Nanobody design against a Limosilactobacillus head-tail connector protein

Target, the head-tail connector protein: MTVKSLTKFSADQVFMDNLKNYCKIDQNFDDDILIMMVDSAATLIATAISEGSNANLYYNEPRFKIAIMKQVKEDYYERGITADSYRPELSTGINGIINQLRSESSDEN

Starting binder, a nanobody (VHH): QVQLVETGGGLVQPGGSLRLSCTASGFTFSINYMTWYRQAPGKQRELVAVIITKSGITNYTDSVRGRFTISRDNTKNMVYLQMNSLKPEDTAVYYCNVSGSDSWGQGTQVTVSS

Predicted complex (target, then binder):
Amino acid sequence: MTVKSLTKFSADQVFMDNLKNYCKIDQNFDDDILIMMVDSAATLIATAISEGSNANLYYNEPRFKIAIMKQVKEDYYERGITADSYRPELSTGINGIINQLRSESSDEN
Amino acid sequence: QVQLVETGGGLVQPGGSLRLSCTASGFTFSINYMTWYRQAPGKQRELVAVIITKSGITNYTDSVRGRFTISRDNTKNMVYLQMNSLKPEDTAVYYCNVSGSDSWGQGTQVTVSS
Repeated sequence: MTVKSLTKFSADQVFMDNLKNYCKIDQNFDDDILIMMVDSAATLIATAISEGSNANLYYNEPRFKIAIMKQVKEDYYERGITADSYRPELSTGINGIINQLRSESSDEN
Repeated sequence: QVQLVETGGGLVQPGGSLRLSCTASGFTFSINYMTWYRQAPGKQRELVAVIITKSGITNYTDSVRGRFTISRDNTKNMVYLQMNSLKPEDTAVYYCNVSGSDSWGQGTQVTVSS
């Protein structure tokens, strides 16, 4: 591996194995890319929940791990769209998780 | 089938800048992400930067973060690497790649030397 993990998620081999199973990846050609995709997704999801928050705060939250896996699967397999200049930074398929986690942070005042 | 052409390399002094370009063609399927790799003599090829086509999300290896910027032109299947504050350790042949394909271009030589 020539890529350094920037979050606990991409440094967690059990998580990365689970991610590859979820994505149905049975080779290791893309392991470095997957590390980068996980770290990027974790950072953006954490910021969407609470601006500037450290993704590692959510390491023990199973829904956050699921959100990362859904985002990375979409990034890895989604067809490239050459004509579409507008894109949400995050998949619409994880909005429910993000909204739920935002609401729980507010409730924990 | 995938044809990759890297350009923009050259000889620069430390602290200088270069902008690399990659033209990708010959696709019969969607491109999900584009990458830059580099390989210095006697070293393994290393991942430098990635851009996710759909979201525009980027990531970088630590040694170039803050100095290099990957971008793409969605209308032309081109990817760029803006390299600023170049250091001697950035000396390498730089390659682009699309969605982890087995096809590689010739690369473009970047040499940072006084």

The site combines a hydrophobic helical patch (target I33, M36 and M37, with L44 further along), an acidic stretch (target E74, D75 and E78, around Y76) and the loop that follows it, out to target S91. At the start, binder Y33, T35, L47, V50 and I52 cover the hydrophobic patch. Binder N32 hydrogen-bonds to the backbone of target Y76, and binder K54 forms a salt bridge with target E74.

All structures and binding effects here are computed predictions, not measurements. Numbering is sequential along each chain and follows no antibody scheme. Each step mutates the incumbent, meaning the best binder so far.

Step 1. The predicted effect of S30->G/N59->L on binding is positive. In CDR1, glycine gives up most of the serine's contact with target R79. In CDR2, leucine trades hydrogen bonds to target S40 and the M36 backbone for nonpolar contact with M36 and M37, while binder V50 loses its packing against target M36. Extra backbone freedom or hydrophobic burial could explain the gain, but they cannot be separated here. Both mutations enter the incumbent.

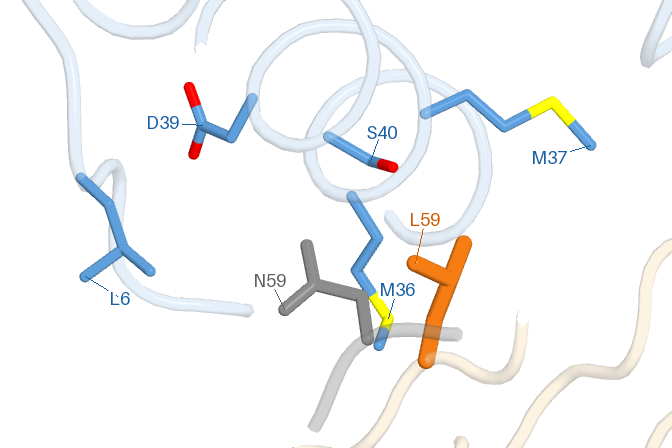
N59->L near target M36, M37 and S40, with the old side chain in gray, the new one in orange and target residues in blue. These views use one predicted model apiece and draw its polar contacts as dashes; the text follows the consensus of the predictions, so the two can differ.

Step 2. The F29->E/Y33->K/K54->E variant shows far poorer predicted binding, and no reliable complex emerges. In the incumbent, F29 rests on target R79, Y33 covers target I33, M37 and Y76, and K54 pairs with target E74 and E78. A charge on the hydrophobic patch and an acid facing other acids are both plausible causes. The incumbent stays.

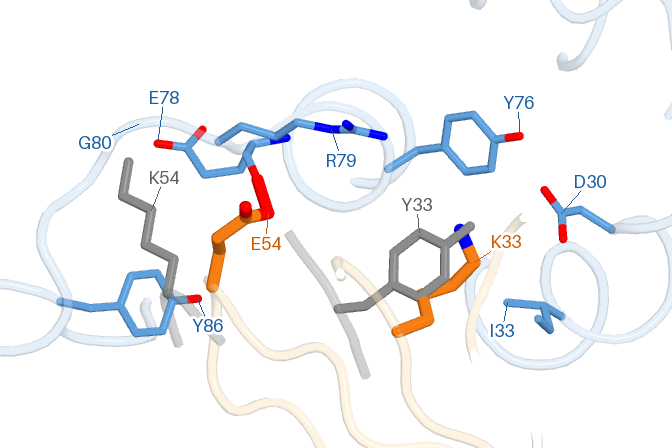
Y33->K and K54->E with target D30, I33, Y76 and E78.

Step 3. Here is the call for Y33->F: predicted binding is up. This CDR1 ring lies against target I33, M37 and Y76 before and after, so the contacts alone do not explain the gain. The tyrosine's original hydrogen bond to target D30 is already absent in the incumbent, and removing the hydroxyl may spare the cost of burying an unpaired polar group. F33 is kept.

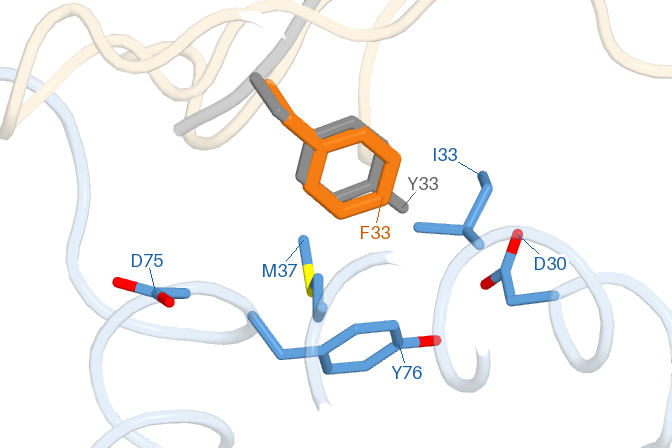
Y33->F among target D30, I33, M37 and Y76.

Step 4. The modelled effect of V50->L/S55->R/L59->N on binding is positive. Leucine reaches target I33, M36 and M37, where valine only grazes the patch. Arginine replaces a serine that hardly meets the target, forming salt bridges with target E74 and D75 and hydrogen bonds to the backbone of P88 and L90. The restored binder N59 recovers its bonds to target S40 and the M36 backbone, although binder T53 loses one to the backbone of target G80. These CDR2 mutations share the credit, and all are carried forward.

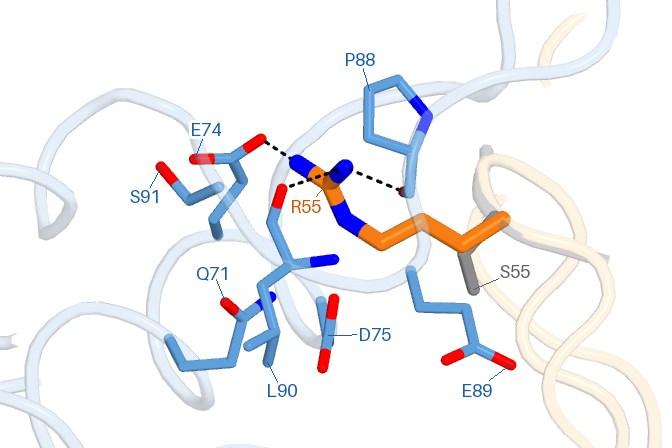
S55->R with target E74, D75, P88 and L90.

Step 5. The R55->W variant shows far poorer computed binding. Tryptophan hydrogen-bonds to target D75 and lies along P88, E89 and L90, but the salt bridges and the bonds to the loop backbone are gone. As the only mutation, it suggests that bulk cannot replace arginine's charge and spread of hydrogen-bond donors. The incumbent keeps R55.

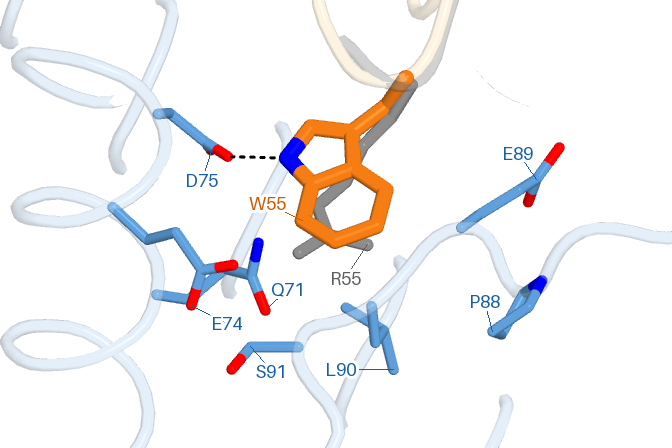
R55->W beside target E74, D75 and the loop from P88 to S91.

Step 6. For L50->V/R55->Y, the call is that predicted binding is sharply down. Valine loses touch with target M37. Tyrosine hydrogen-bonds to target D75 and meets S40, L44 and P88, but cannot form arginine's salt bridges. The whole binder shifts, and its N32 exchanges bonds to the backbone of target Y76 and Y77 for one to that of D75. A new salt bridge from binder K54 to target D75 apparently does not compensate. Neither mutation is kept.

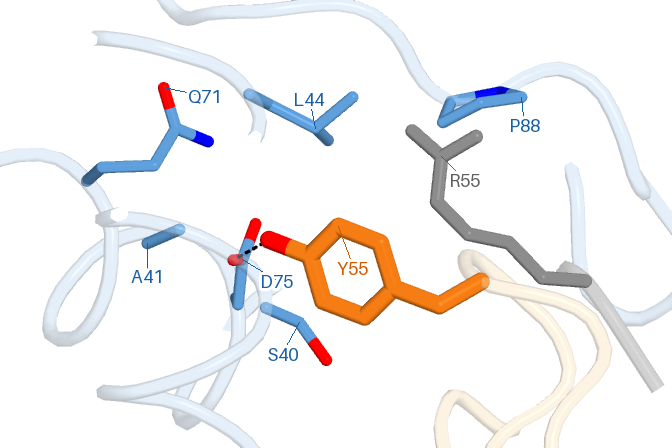
R55->Y with target S40, L44, D75 and P88, the old binder laid onto the new pose.

Step 7. The expected effect of G30->R/I52->F on binding is strongly negative, and the binder has no dependable placement. In the incumbent, I52 of CDR2 sits against target M37 and D75, while G30 skims target R79 and G80. A phenyl ring may be too large for the first spot, and arginine may be repelled by target R79 at the second. Both are dropped.

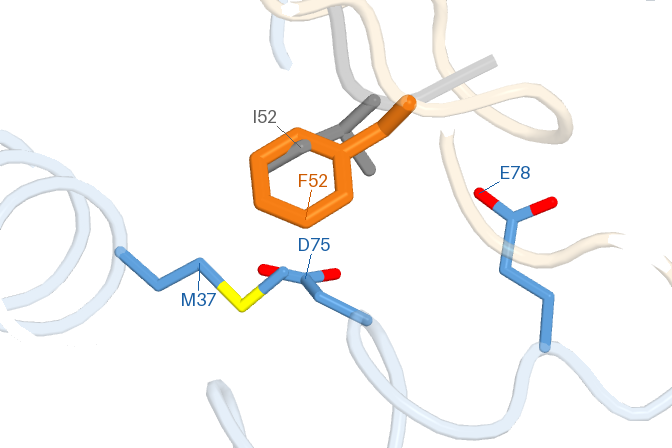
I52->F near target M37, D75 and E78.

Step 8. The I31->L/R55->F/N97->S variant shows much poorer predicted binding, with no trustworthy pose to inspect. Binder I31 only brushes target G80 beforehand, and N97 in CDR3 only brushes target F29. Losing arginine's polar network is the likeliest cause, in line with step 5, though the other mutations may contribute. The incumbent stands.

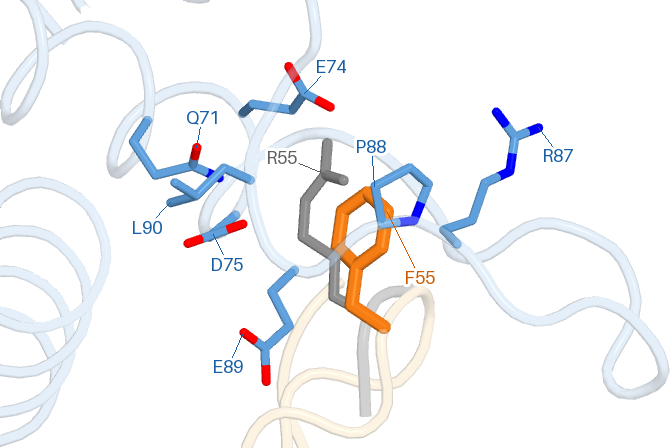
R55->F with target E74, D75, P88 and L90, the variant laid onto the earlier design's pose.

Step 9. Here is the call for F33->Y/K54->D/R55->S: modelled binding is far down. No convincing complex forms. The incumbent's K54 and R55 both pair with target E74, so this variant strips positive charge from CDR2 and points an acid at an acidic surface. That probably matters most, but it also undoes the favorable mutation of step 3. Nothing is carried forward.

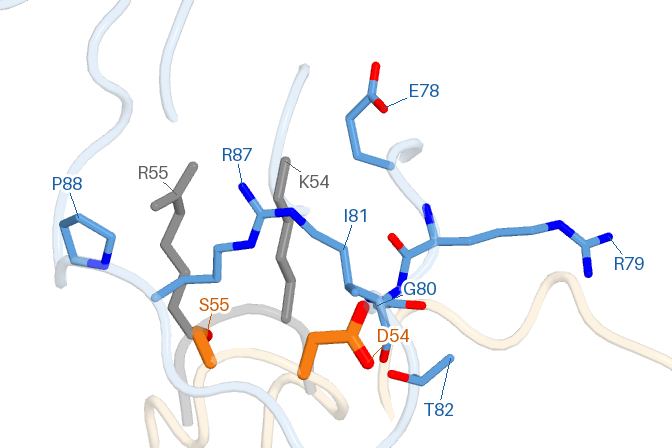
R55->S and K54->D with target E78, G80, R87 and P88, the variant laid onto the earlier design's pose.

Step 10. The predicted effect of F33->V/I52->V/I57->R on binding is negative. Binder V33 keeps target M37 but loses I33 and Y76, and binder V52 keeps target D75 but loses M37. The new arginine in CDR2 adds a salt bridge to target D75 and hydrogen bonds to S40 and the E89 backbone, while binder N59 loses its own bond to target S40. The added polar contacts seem not to repay the thinner hydrophobic cover. The incumbent stays.

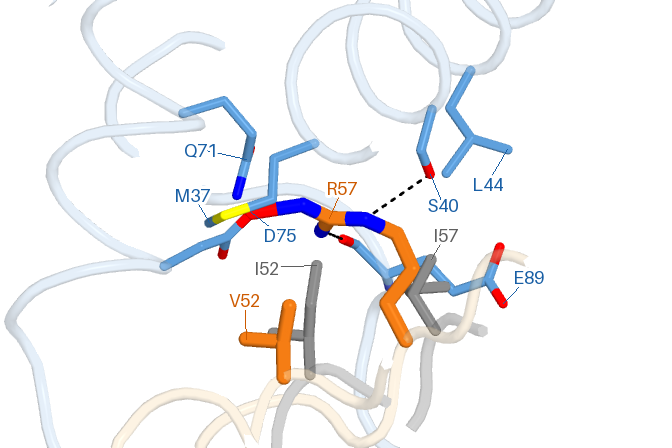
I57->R and I52->V with target M37, S40, L44, D75 and E89.

Step 11. The F29->M/T35->N/R55->L variant shows far poorer computed binding and cannot be placed with confidence. Leucine has no way to reproduce arginine's bonds to target E74, D75 and the loop backbone, which may be explanation enough. Asparagine also puts a more polar group where binder T35 meets target I33, whereas binder F29 has only a faint contact with target R79 to lose. All are discarded.

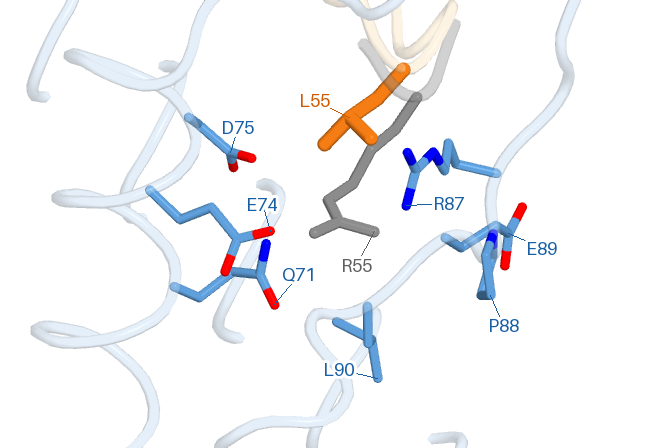
R55->L with target E74, D75, P88 and L90, the variant laid onto the earlier design's pose.

Step 12. For T35->E/L50->K/I52->A, the call is that expected binding is steeply down, with no credible pose. In the incumbent, these side chains together cover target I33, M36 and M37. Charges at binder positions 35 and 50 would be costly to bury there, and alanine at 52 would probably leave a gap. The incumbent is unchanged.

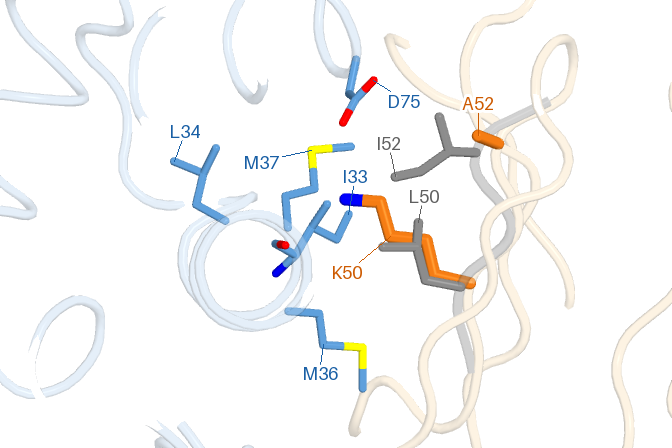
L50->K and I52->A with target I33, M36, M37 and D75, the variant laid onto the earlier design's pose.

Step 13. The computed effect of F29->N/I57->V on binding is positive. Valine touches target L44 and E89 just as isoleucine does, and position 29 in CDR1 stays at the fringe, near target R79 and now I81. Binder N32 even loses its contacts with target Y77, so the contacts offer no clear reason for the gain. Both mutations join the incumbent.

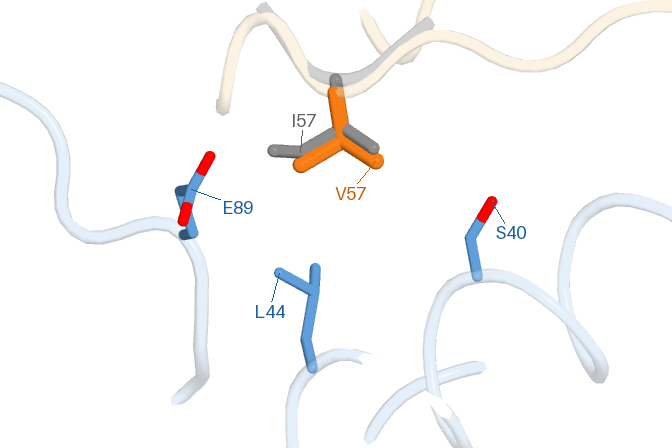
I57->V beside target S40, L44 and E89.

Step 14. The N32->I/F33->L/D102->N variant shows much poorer predicted binding, and its position on the target is uncertain. Isoleucine lacks the amide with which binder N32 can hydrogen-bond to the backbone of target Y76, and leucine replaces the ring that spans target I33, M37 and Y76. Binder D102 in CDR3 has no stable contact with the target, so the CDR1 mutations are the likelier cause. None is kept.

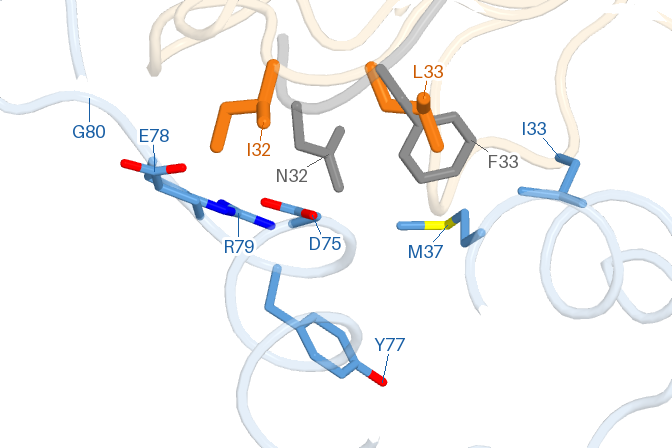
N32->I and F33->L with target I33, M37, D75, Y77 and R79.

Step 15. Here is the call for L50->V: predicted binding is down. The shorter valine still touches target M36 but no longer reaches I33 or M37. This isolates one part of step 4 and suggests that leucine's extra length helps to fill the space over the hydrophobic patch. The incumbent keeps L50.

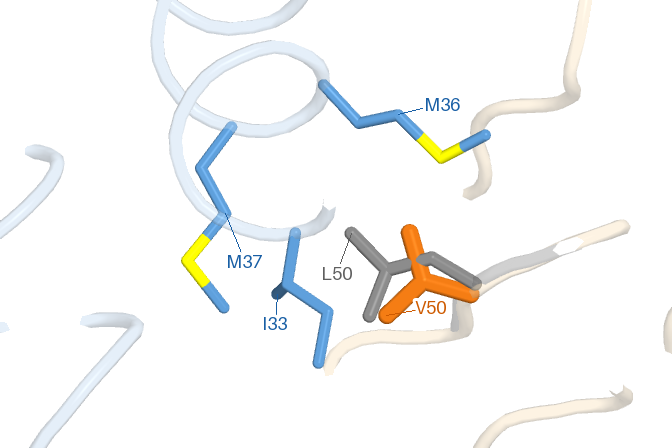
L50->V against target I33, M36 and M37.

Step 16. The modelled effect of N29->F/L50->V on binding is strongly negative. Valine again contacts only target M36, phenylalanine settles on target R79, and binder R55 loses contact with target S91. The drop is larger than with L50->V alone, which suggests that asparagine suits position 29 better even though phenylalanine makes closer contact. The incumbent stands.

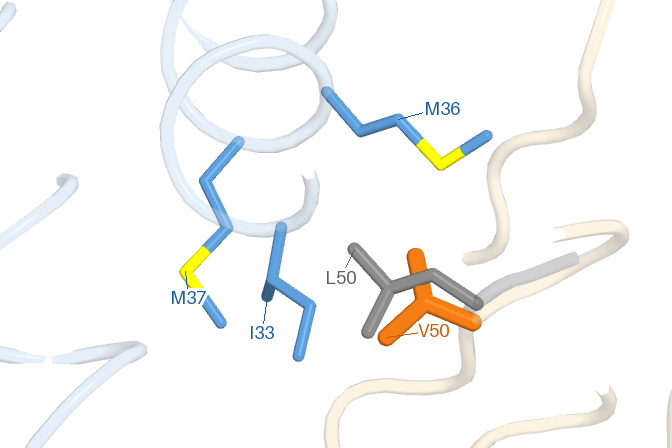
L50->V with target I33, M36 and M37.

Step 17. The G30->S/V57->Q/G100->L variant shows poorer predicted binding. Serine touches target G80 but loses the hydrogen bond from glycine's backbone to target R79. Glutamine gains a bond to the backbone of target S40 and leaves E89, and the leucine in CDR3 reaches target Y76. Meanwhile binder N32 rearranges its contacts, and binder R55 loses its salt bridge to target E74. The new contacts may come at the expense of more useful ones, and the variant is set aside.

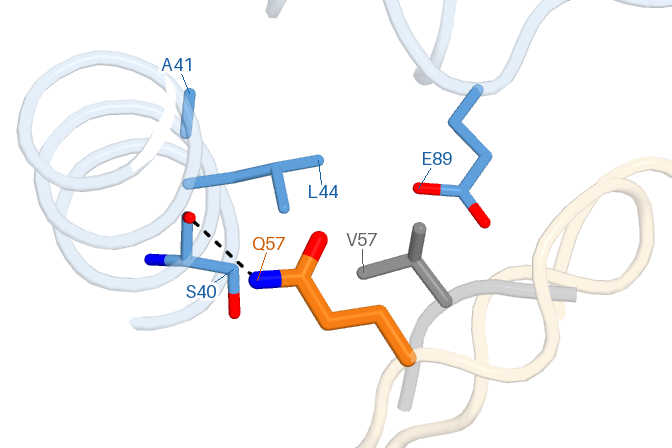
V57->Q near target S40, A41, L44 and E89.

Step 18. For I31->V, the call is that computed binding is about flat. Either CDR1 residue makes a backbone-to-backbone hydrogen bond with target G80, which probably explains why trimming the side chain matters little. Binder N32 regains contact with target Y77, with no clear benefit. The incumbent keeps I31.

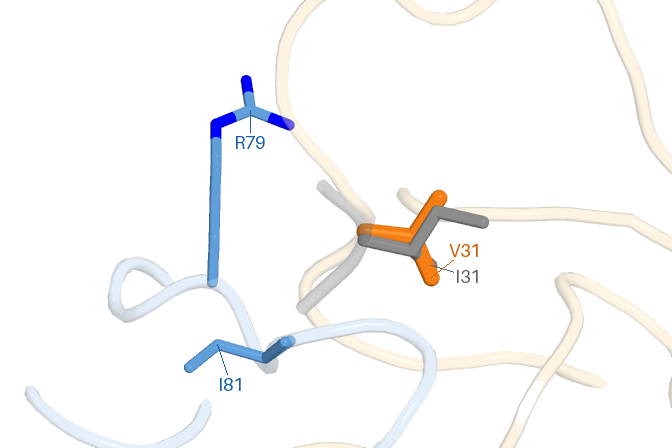
I31->V beside target R79 and I81.

The best design overall is the incumbent from step 13, which is predicted to bind far better than the start and has a confidently modelled interface. It carries F29->N/S30->G/Y33->F/V50->L/S55->R/I57->V, with position 59 back at its original asparagine.

Final binder: QVQLVETGGGLVQPGGSLRLSCTASGFTNGINFMTWYRQAPGKQRELVALIITKRGVTNYTDSVRGRFTISRDNTKNMVYLQMNSLKPEDTAVYYCNVSGSDSWGQGTQVTVSS

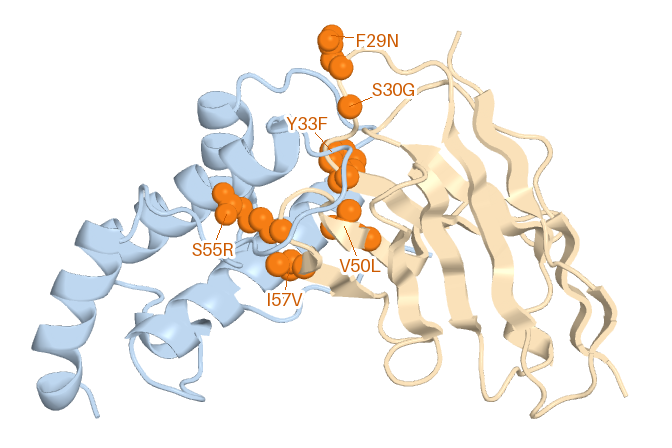
The whole final complex, with the target in pale blue, the binder in pale orange and the side chains that differ from the start as orange spheres.

The predictions favor a binder that grips this target mainly through CDR1 and CDR2. Over target I33, M36 and M37, they favor uncharged, closely fitting side chains: binder F33, L50 and I52, supported by T35 and framework L47. Single mutations back phenylalanine over tyrosine at 33 and leucine over valine at 50. At the acidic stretch they favor positive charge, above all binder R55, which links target E74 and D75 to the backbone of P88 and L90, with binder K54 beside it pairing with target E78.

Around that core, the favored design uses small or polar residues. Binder N32 bonds to the backbone of target Y76, and binder N59 to target S40 and the M36 backbone. The backbones of binder G30 and I31 bond to target R79 and G80, and valine serves about equally well at 31. Binder N29 and V57 are favored as a pair.

The clearest thing to avoid is replacing R55, since every variant that does so is predicted to bind far worse, whether the substitute is aromatic, aliphatic or small. Combined mutations also argue, less directly, against an acid at 54, charges facing the hydrophobic patch, a larger or smaller residue at 52, and loss of the amide at 32 or the ring at 33. The predictions do not reward extra contacts that come with a weakened core.